User: The target is UPF0147 protein KGY66_07345 from a Thermoplasmatota archaeon.

Target sequence: MTDVDEKLKDVCKLMDEIKEDNSIPRNIREGADECNELLLESNDELDVRIASSIFKLQDLADDPNIPLHGRTLIWNVISKLESIKEEESS

Starting minibinder: SLDREARRKGRNLVSFAVEYLDHIRRYGDVNLDVLRHLLRALKEAFRRQKRILRAGASEDPADTRRIIRNLDEIIDDTEEELARVEAAAAQ

Folding the sequences together gives this model.
């Protein structure tokens, strides 16, 4: 198991908090689940998987009905994905 | 349109930043990485709105100017809060 795989699994654990929180709208929770699939199960290159997940997460965070703690969780996930992307680019 | 989407995203970022800063001030619960990333995103949105306005590409220039003002104000507030949080972490 690589260091990148460990970091991706940690990110997916944060997204599980979104998926399991019924105060967060269902379309957001389903979107988080789709991001987990993109990160863990896609055959695309890592950069593509991360970029696709970030774009989706940014769209989810734009929903005005998402509660603050949900938006904060989404932004935390985005921040960690950006860090992984930056580390792999060096 | 690309302009309408950019303005919507700018408004949503301002709204989030206002709420998040209020949360930090009320509860002292801050994620430094989130705050840094938010500041970067706010500055990117600010630059994008200014480019759209200068290019005459805004479908609603008055709304674009309002978003720019709101971004400018919240960027200042976010920078101040980030500096305060970073100083406290260094103690």
């Amino acid at each position: 198991m690589t260091d990148v795989d460990e970091k991706l699994k940690d990110v997916c654990k944060l997204m599980d908090e979104i998926k399991e929180d019924n105060s967060i709208p269902r379309n957001i929770r389903e979107g988080a689940d789709e991001c987990n699939e993109l990160l863990l199960e896609s055959n695309d290159e890592l950069d593509v998987r991360i970029a696709s997940s970030i774009f989706k997460l940014q769209d989810l965070a734009d929903d005005p009905n998402i509660p603050l703690h949900g938006r904060t969780l989404i932004w935390n996930v985005i921040s960690k994905l950006e860090s992984i992307k930056e580390e792999e680019s060096s | 349109s690309l302009d309408r989407e950019a303005r919507r995203k700018g408004r949503n970022l301002v709204s989030f930043a206002v709420e998040y800063l209020d949360h930090i001030r009320r509860y002292g619960d801050v994620n430094l990485d989130v705050l840094r990333h938010l500041l970067r995103a706010l500055k990117e949105a600010f630059r994008r709105q200014k480019r759209i306005l200068r290019a005459g590409a805004s479908e609603d220039p008055a709304d674009t100017r309002r978003i720019i003002r709101n971004l400018d104000e919240i960027i200042d507030d976010t920078e101040e809060e980030l500096a305060r949080v970073e100083a406290a972490a260094a103690q």

Advisor: All structures and binding effects here are predictions from computer-modelled interfaces, not measurements.

User: What does S58A do to the binder?

Advisor: Predicted binding is essentially unchanged, so the starting design stays the baseline. Neither serine nor alanine at this loop position keeps contact with the target.

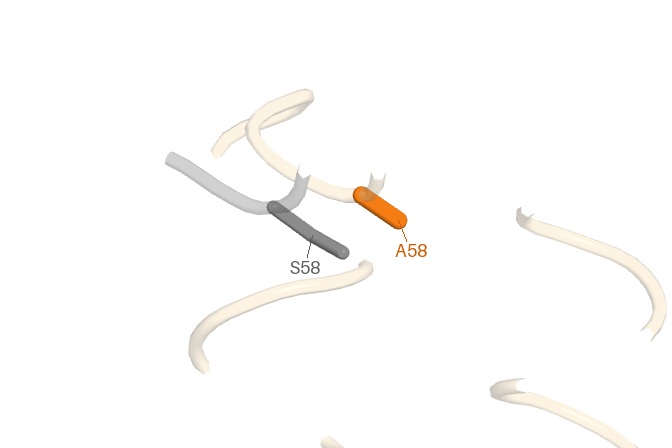
S58A, with the old side chain gray and the new one orange; target residues, blue in close-ups, are too distant to appear. These views use one predicted model apiece and draw its polar contacts as dashes; the text follows the consensus of the predictions, so the two can differ.

User: And A41P?

Advisor: The modelled interaction gets weaker. Ala41 in binder helix 2 rests against target Trp75, while the mutant has no reliable placement. Proline probably distorts the helix there.

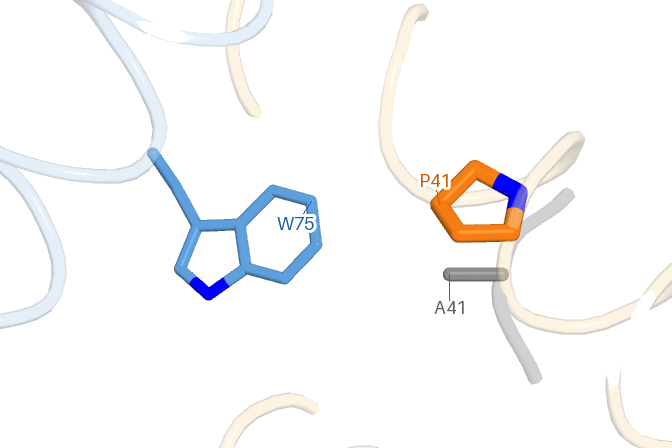
A41P beside target Trp75.

User: What about D33F/L38V?

Advisor: This pair is predicted to diminish binding sharply. In binder helix 2, Asp33 only grazes target Ser79, and Leu38 grazes target Trp75. The mutant cannot be placed confidently, and these light contacts do not explain so large a loss.

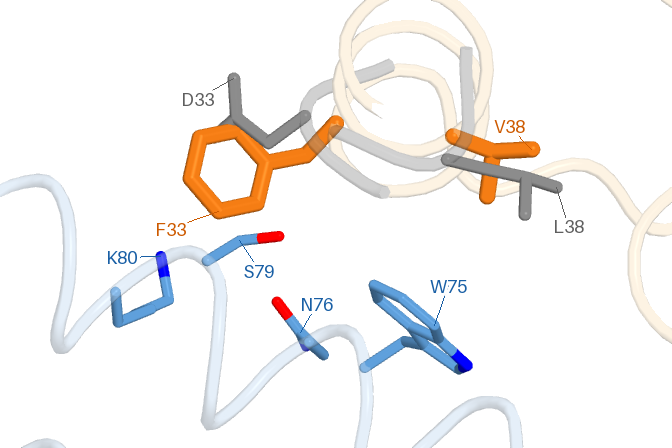
D33F/L38V near target Trp75, Asn76, Ser79 and Lys80.

User: How does R8K/E19P fare?

Advisor: The modelled interaction gets much weaker, with no dependable pose. Binder Arg8 and Glu19 form salt bridges with target Asp62 and Arg71, respectively. Lysine keeps the charge, whereas proline removes one and may kink helix 1, but their effects are not separated.

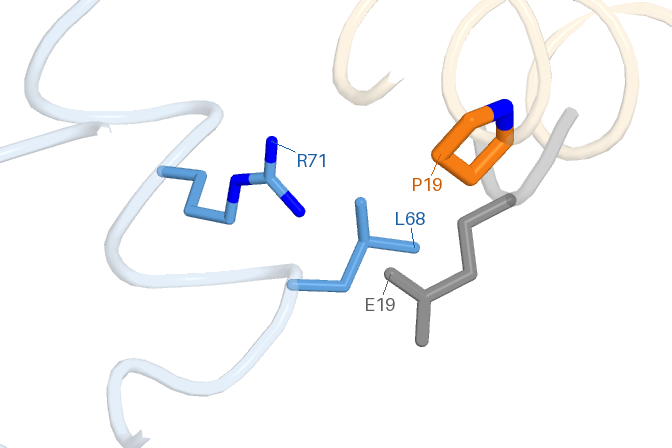
E19P near target Leu68 and Arg71.

User: What happens with K9L/Y20F?

Advisor: Predicted binding holds level, though the pose changes. Binder Lys9 skims target Asp62, whereas Leu9 lies against target Ile54, Gln58 and Glu82. The binder's ring at 20 moves from target Thr72 to Leu68. Neither mutation is kept.

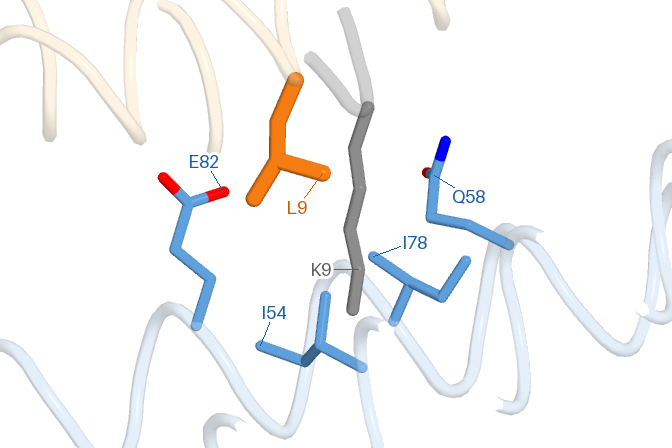
K9L near target Ile54, Gln58, Ile78 and Glu82, with the old binder overlaid on the new pose.

User: And Y20L/H37Y?

Advisor: This mutant is predicted to boost binding and becomes the baseline. Binder Tyr37 keeps histidine's contacts with target Trp75, Ile78 and Glu82, adding Ser79 and a hydrogen bond to Glu82, plausibly through its longer reach. Binder Arg40 gains a salt bridge to target Glu86, while binder Leu20 only brushes target Leu68 and Thr72. Neither mutation is tested alone here.

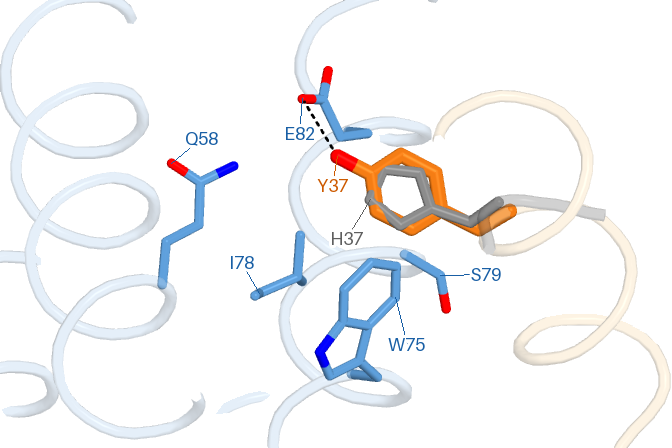
H37Y among target Gln58, Trp75, Ile78, Ser79 and Glu82.

User: What does A41L do?

Advisor: The modelled interaction gets far weaker, and no convincing pose emerges. Binder Ala41 sits against target Trp75 in the starting design. Together with the proline result, this suggests a need for a small residue that suits a helix.

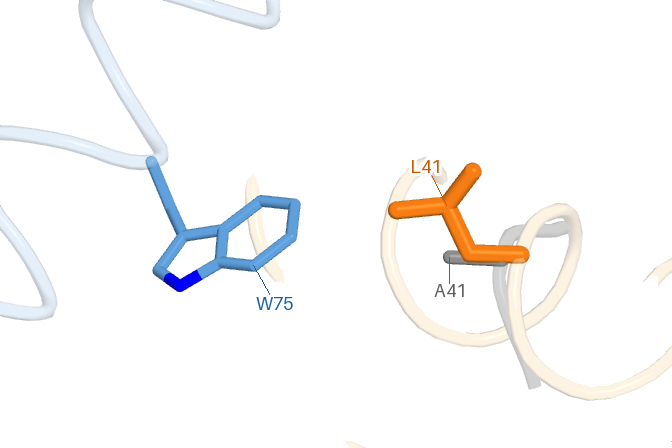
A41L beside target Trp75.

User: And L38M?

Advisor: It is predicted to diminish binding. Both side chains meet target Trp75, but binder Tyr37 switches its hydrogen bond from target Glu82 to Gln58. Leucine's shape may fit the indole ring better than flexible methionine does.

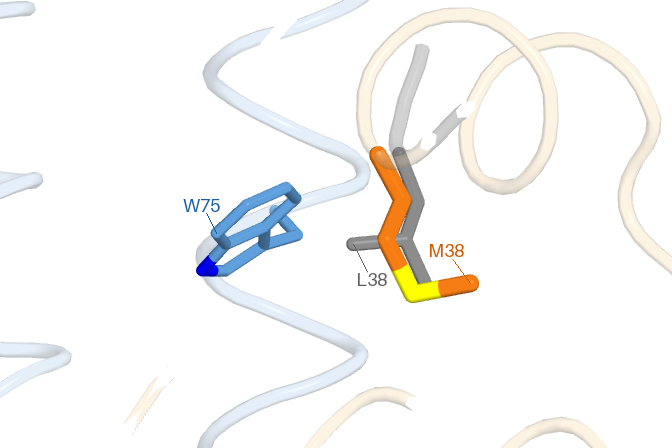
L38M beside target Trp75.

User: How about E19D/N31H?

Advisor: Predicted binding stays about the same, and the baseline stands. The shorter binder Asp19 still reaches target Leu68. Binder loop residue 31 trades a hydrogen bond to target Asn76 for contact with Thr72.

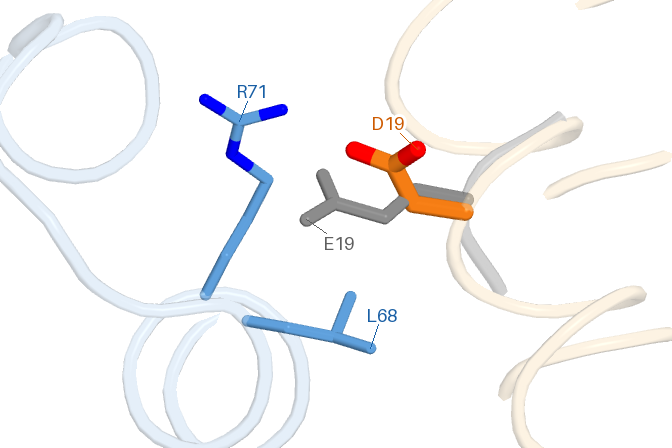
E19D near target Leu68 and Arg71.

User: What comes of K43R/R84A?

Advisor: The modelled interaction is much the same, so neither mutation is kept. These positions, in binder helices 2 and 3, make no lasting target contact before or after.

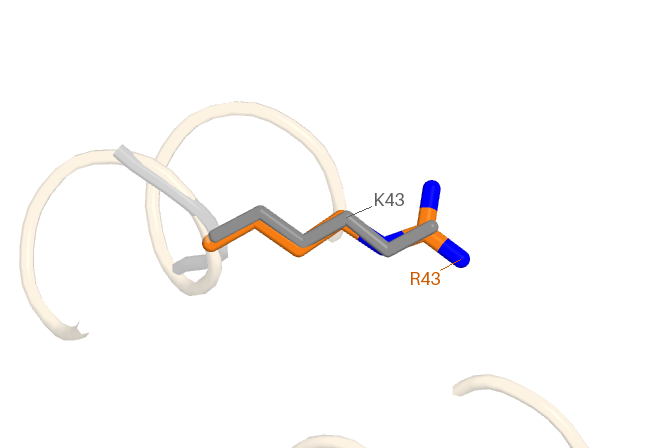
K43R, with no target residue near enough to draw.

User: And V14I/F16Q?

Advisor: The pair is predicted to boost binding greatly and joins the baseline. In binder helix 1, Phe16 lies against target Leu68, Arg71 and Trp75. Gln16 keeps the latter two and hydrogen-bonds to target Asp62, so an amide may suit this partly charged patch.

Binder Leu20 now meets target Leu68, and binder Arg40 pairs with target Glu82. Binder Leu13, Asp33 and Tyr37 lose their respective interactions with target Trp75, Lys80 and Ser79. Binder residue 14 has no stable target contact in either form, but could contribute indirectly.

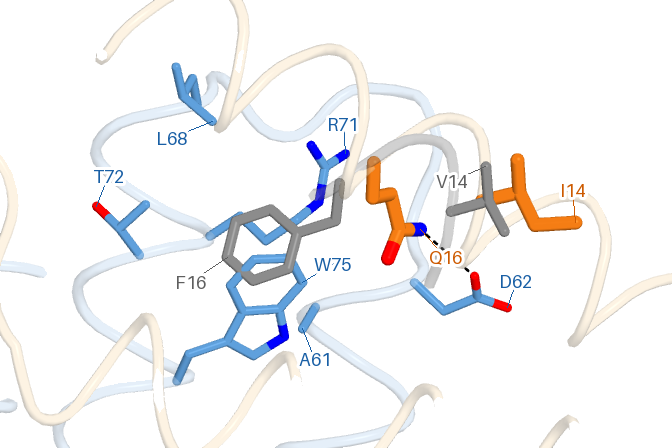
V14I/F16Q with nearby target residues including Asp62, Leu68, Arg71 and Trp75.

User: What about R8Y/Y37F?

Advisor: The modelled interaction gets weaker. Binder Tyr8 loses arginine's salt bridge to target Asp62. Binder Phe37 keeps target Trp75 and Ile78 and adds Ser79 and Glu82, but lacks the hydroxyl that bonded to Gln58. Either polar loss could matter.

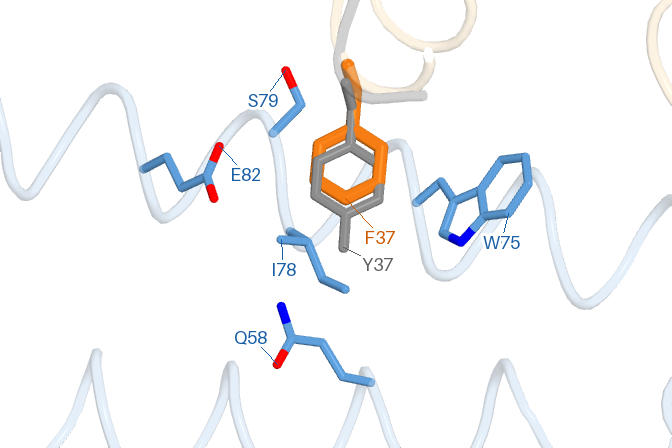
Y37F among target Gln58, Trp75, Ile78, Ser79 and Glu82.

User: How does H23N fare?

Advisor: It is predicted to diminish binding substantially. Both histidine and asparagine at this helix 1 position touch target Leu68, so the contacts leave the drop unexplained.

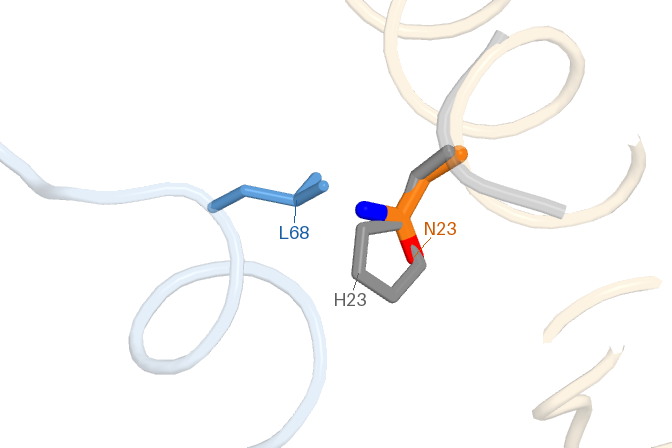
H23N beside target Leu68.

User: And N31Y/Y37I?

Advisor: The modelled interaction gets much weaker, leaving the pose uncertain. In the baseline, binder Asn31 skims target Asn76, while binder Tyr37 bonds to target Gln58 and rests on Trp75 and Ile78. Isoleucine lacks that ring and hydroxyl, though the bulkier loop residue may also hurt.

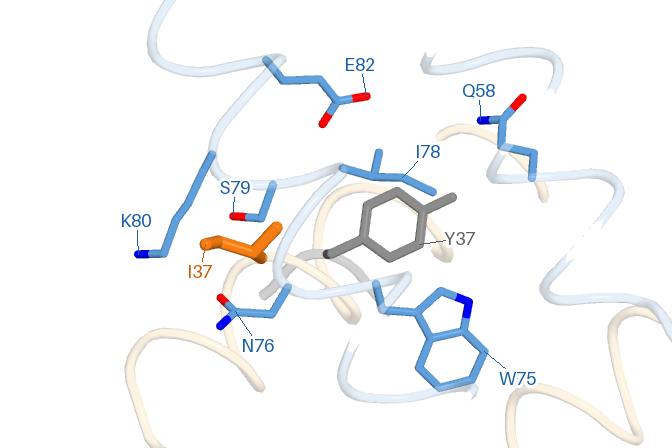
Y37I overlaid on the earlier pose, near target residues including Gln58, Trp75, Ile78 and Glu82.

User: What does L20Y do?

Advisor: The modelled interaction gets stronger, making this the baseline. Binder Leu20 meets target Leu68, whereas the restored tyrosine spans Leu68, Thr72 and Trp75, although binder Val34 loses its contact with target Thr72. The broad ring probably covers this surface better, hinting that H37Y drove the earlier paired gain.

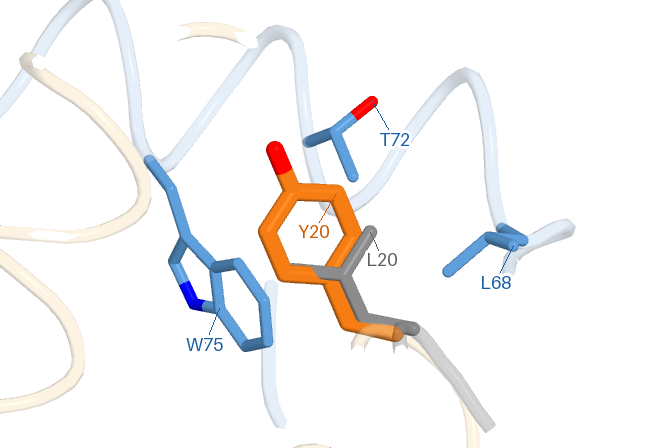
L20Y near target Leu68, Thr72 and Trp75.

User: What about E19Y/D33Y?

Advisor: This mutant is predicted to diminish binding severely and has no trustworthy pose. Binder Glu19 touches target Leu68 and pairs with Arg71, while binder Asp33 brushes target Asn76, Ser79 and Lys80. Replacing two acids near positive residues with bulky rings may spoil both charge pairing and fit.

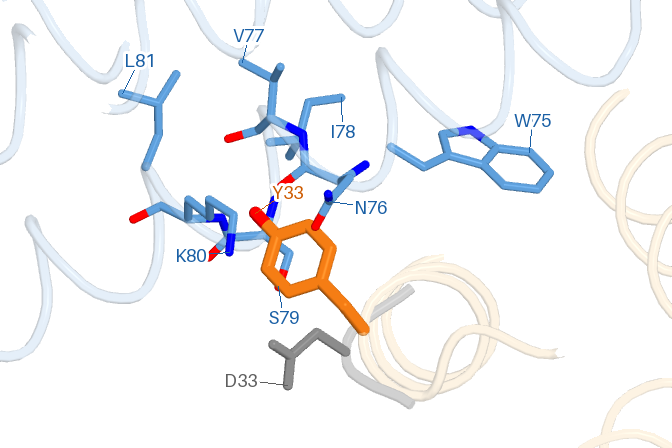
D33Y overlaid on the earlier pose, beside target residues Trp75 through Leu81.

User: And V34Q?

Advisor: The modelled interaction gets far weaker. Val34 in binder helix 2 nestles against target Trp75 and Asn76, and the mutant cannot be placed reliably. Glutamine may be too long and polar for that space.

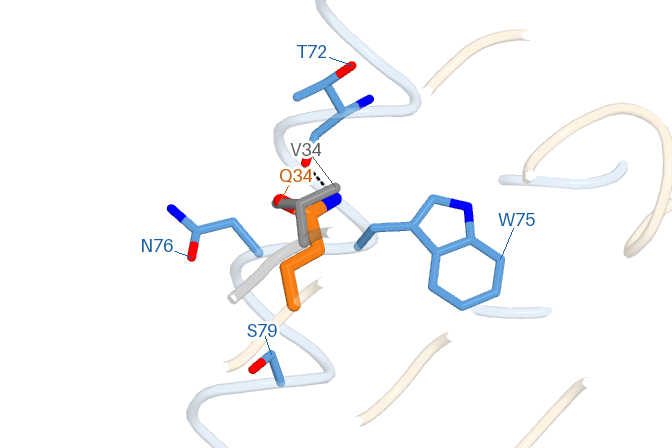
V34Q near target Thr72, Trp75, Asn76 and Ser79.

User: How about E19M/H23N?

Advisor: It is predicted to diminish binding sharply, with no clear pose. Binder Glu19 and His23 both contact target Leu68, and methionine cannot keep the salt bridge to target Arg71. H23N alone already causes a large predicted loss, so methionine's share is unknown.

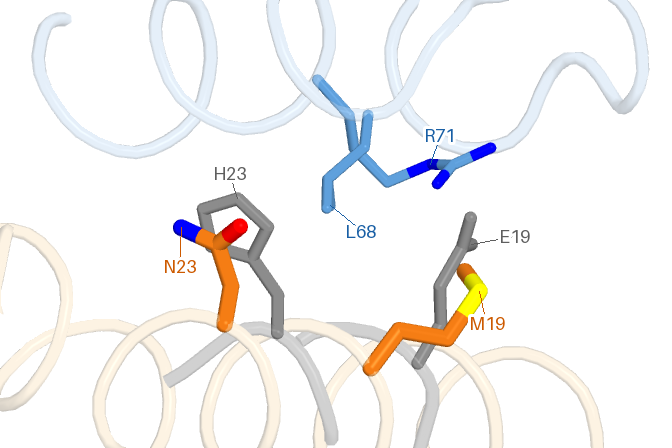
E19M/H23N near target Leu68 and Arg71.

User: Which design comes out best, and what does this target want?

Advisor: The best carries V14I/F16Q/H37Y, with Tyr20 restored. Its interface is confidently modelled, and its predicted binding is far stronger than at the start.

Its sequence: SLDREARRKGRNLISQAVEYLDHIRRYGDVNLDVLRYLLRALKEAFRRQKRILRAGASEDPADTRRIIRNLDEIIDDTEEELARVEAAAAQ

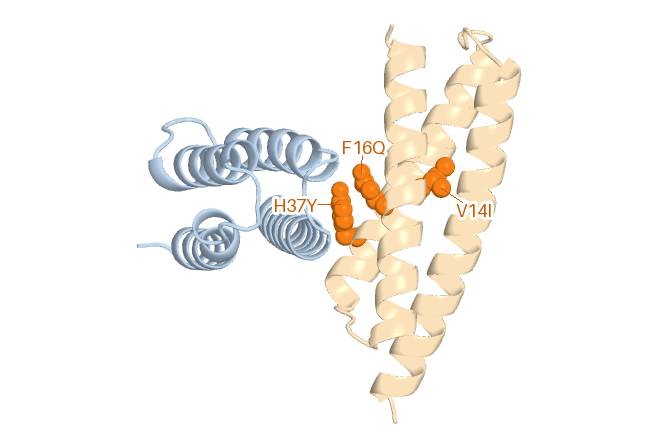
The final complex, with the target pale blue, the binder pale orange and side chains that differ from the start as orange spheres.

The predictions favor surrounding target Trp75 with two binder helices. Helix 2 supplies compact, hydrophobic Val34, aromatic Tyr37 and Leu38, with small Ala41 nearby. Helix 1 supplies Gln16 and the broad ring of Tyr20, with His23 against target Leu68.

Around that center, they favor polar partners: binder Arg8, Asn12 and Gln16 for target Asp62, binder Glu19 for target Arg71, and binder Arg40 for target Glu82. The support for Gln16 comes only alongside Ile14.

In the binder, they disfavor proline or leucine at 41, glutamine at 34, methionine at 38 and asparagine at 23. Paired mutations also caution, less directly, against removing the acids at 19 and 33 or replacing Arg8 or Tyr37.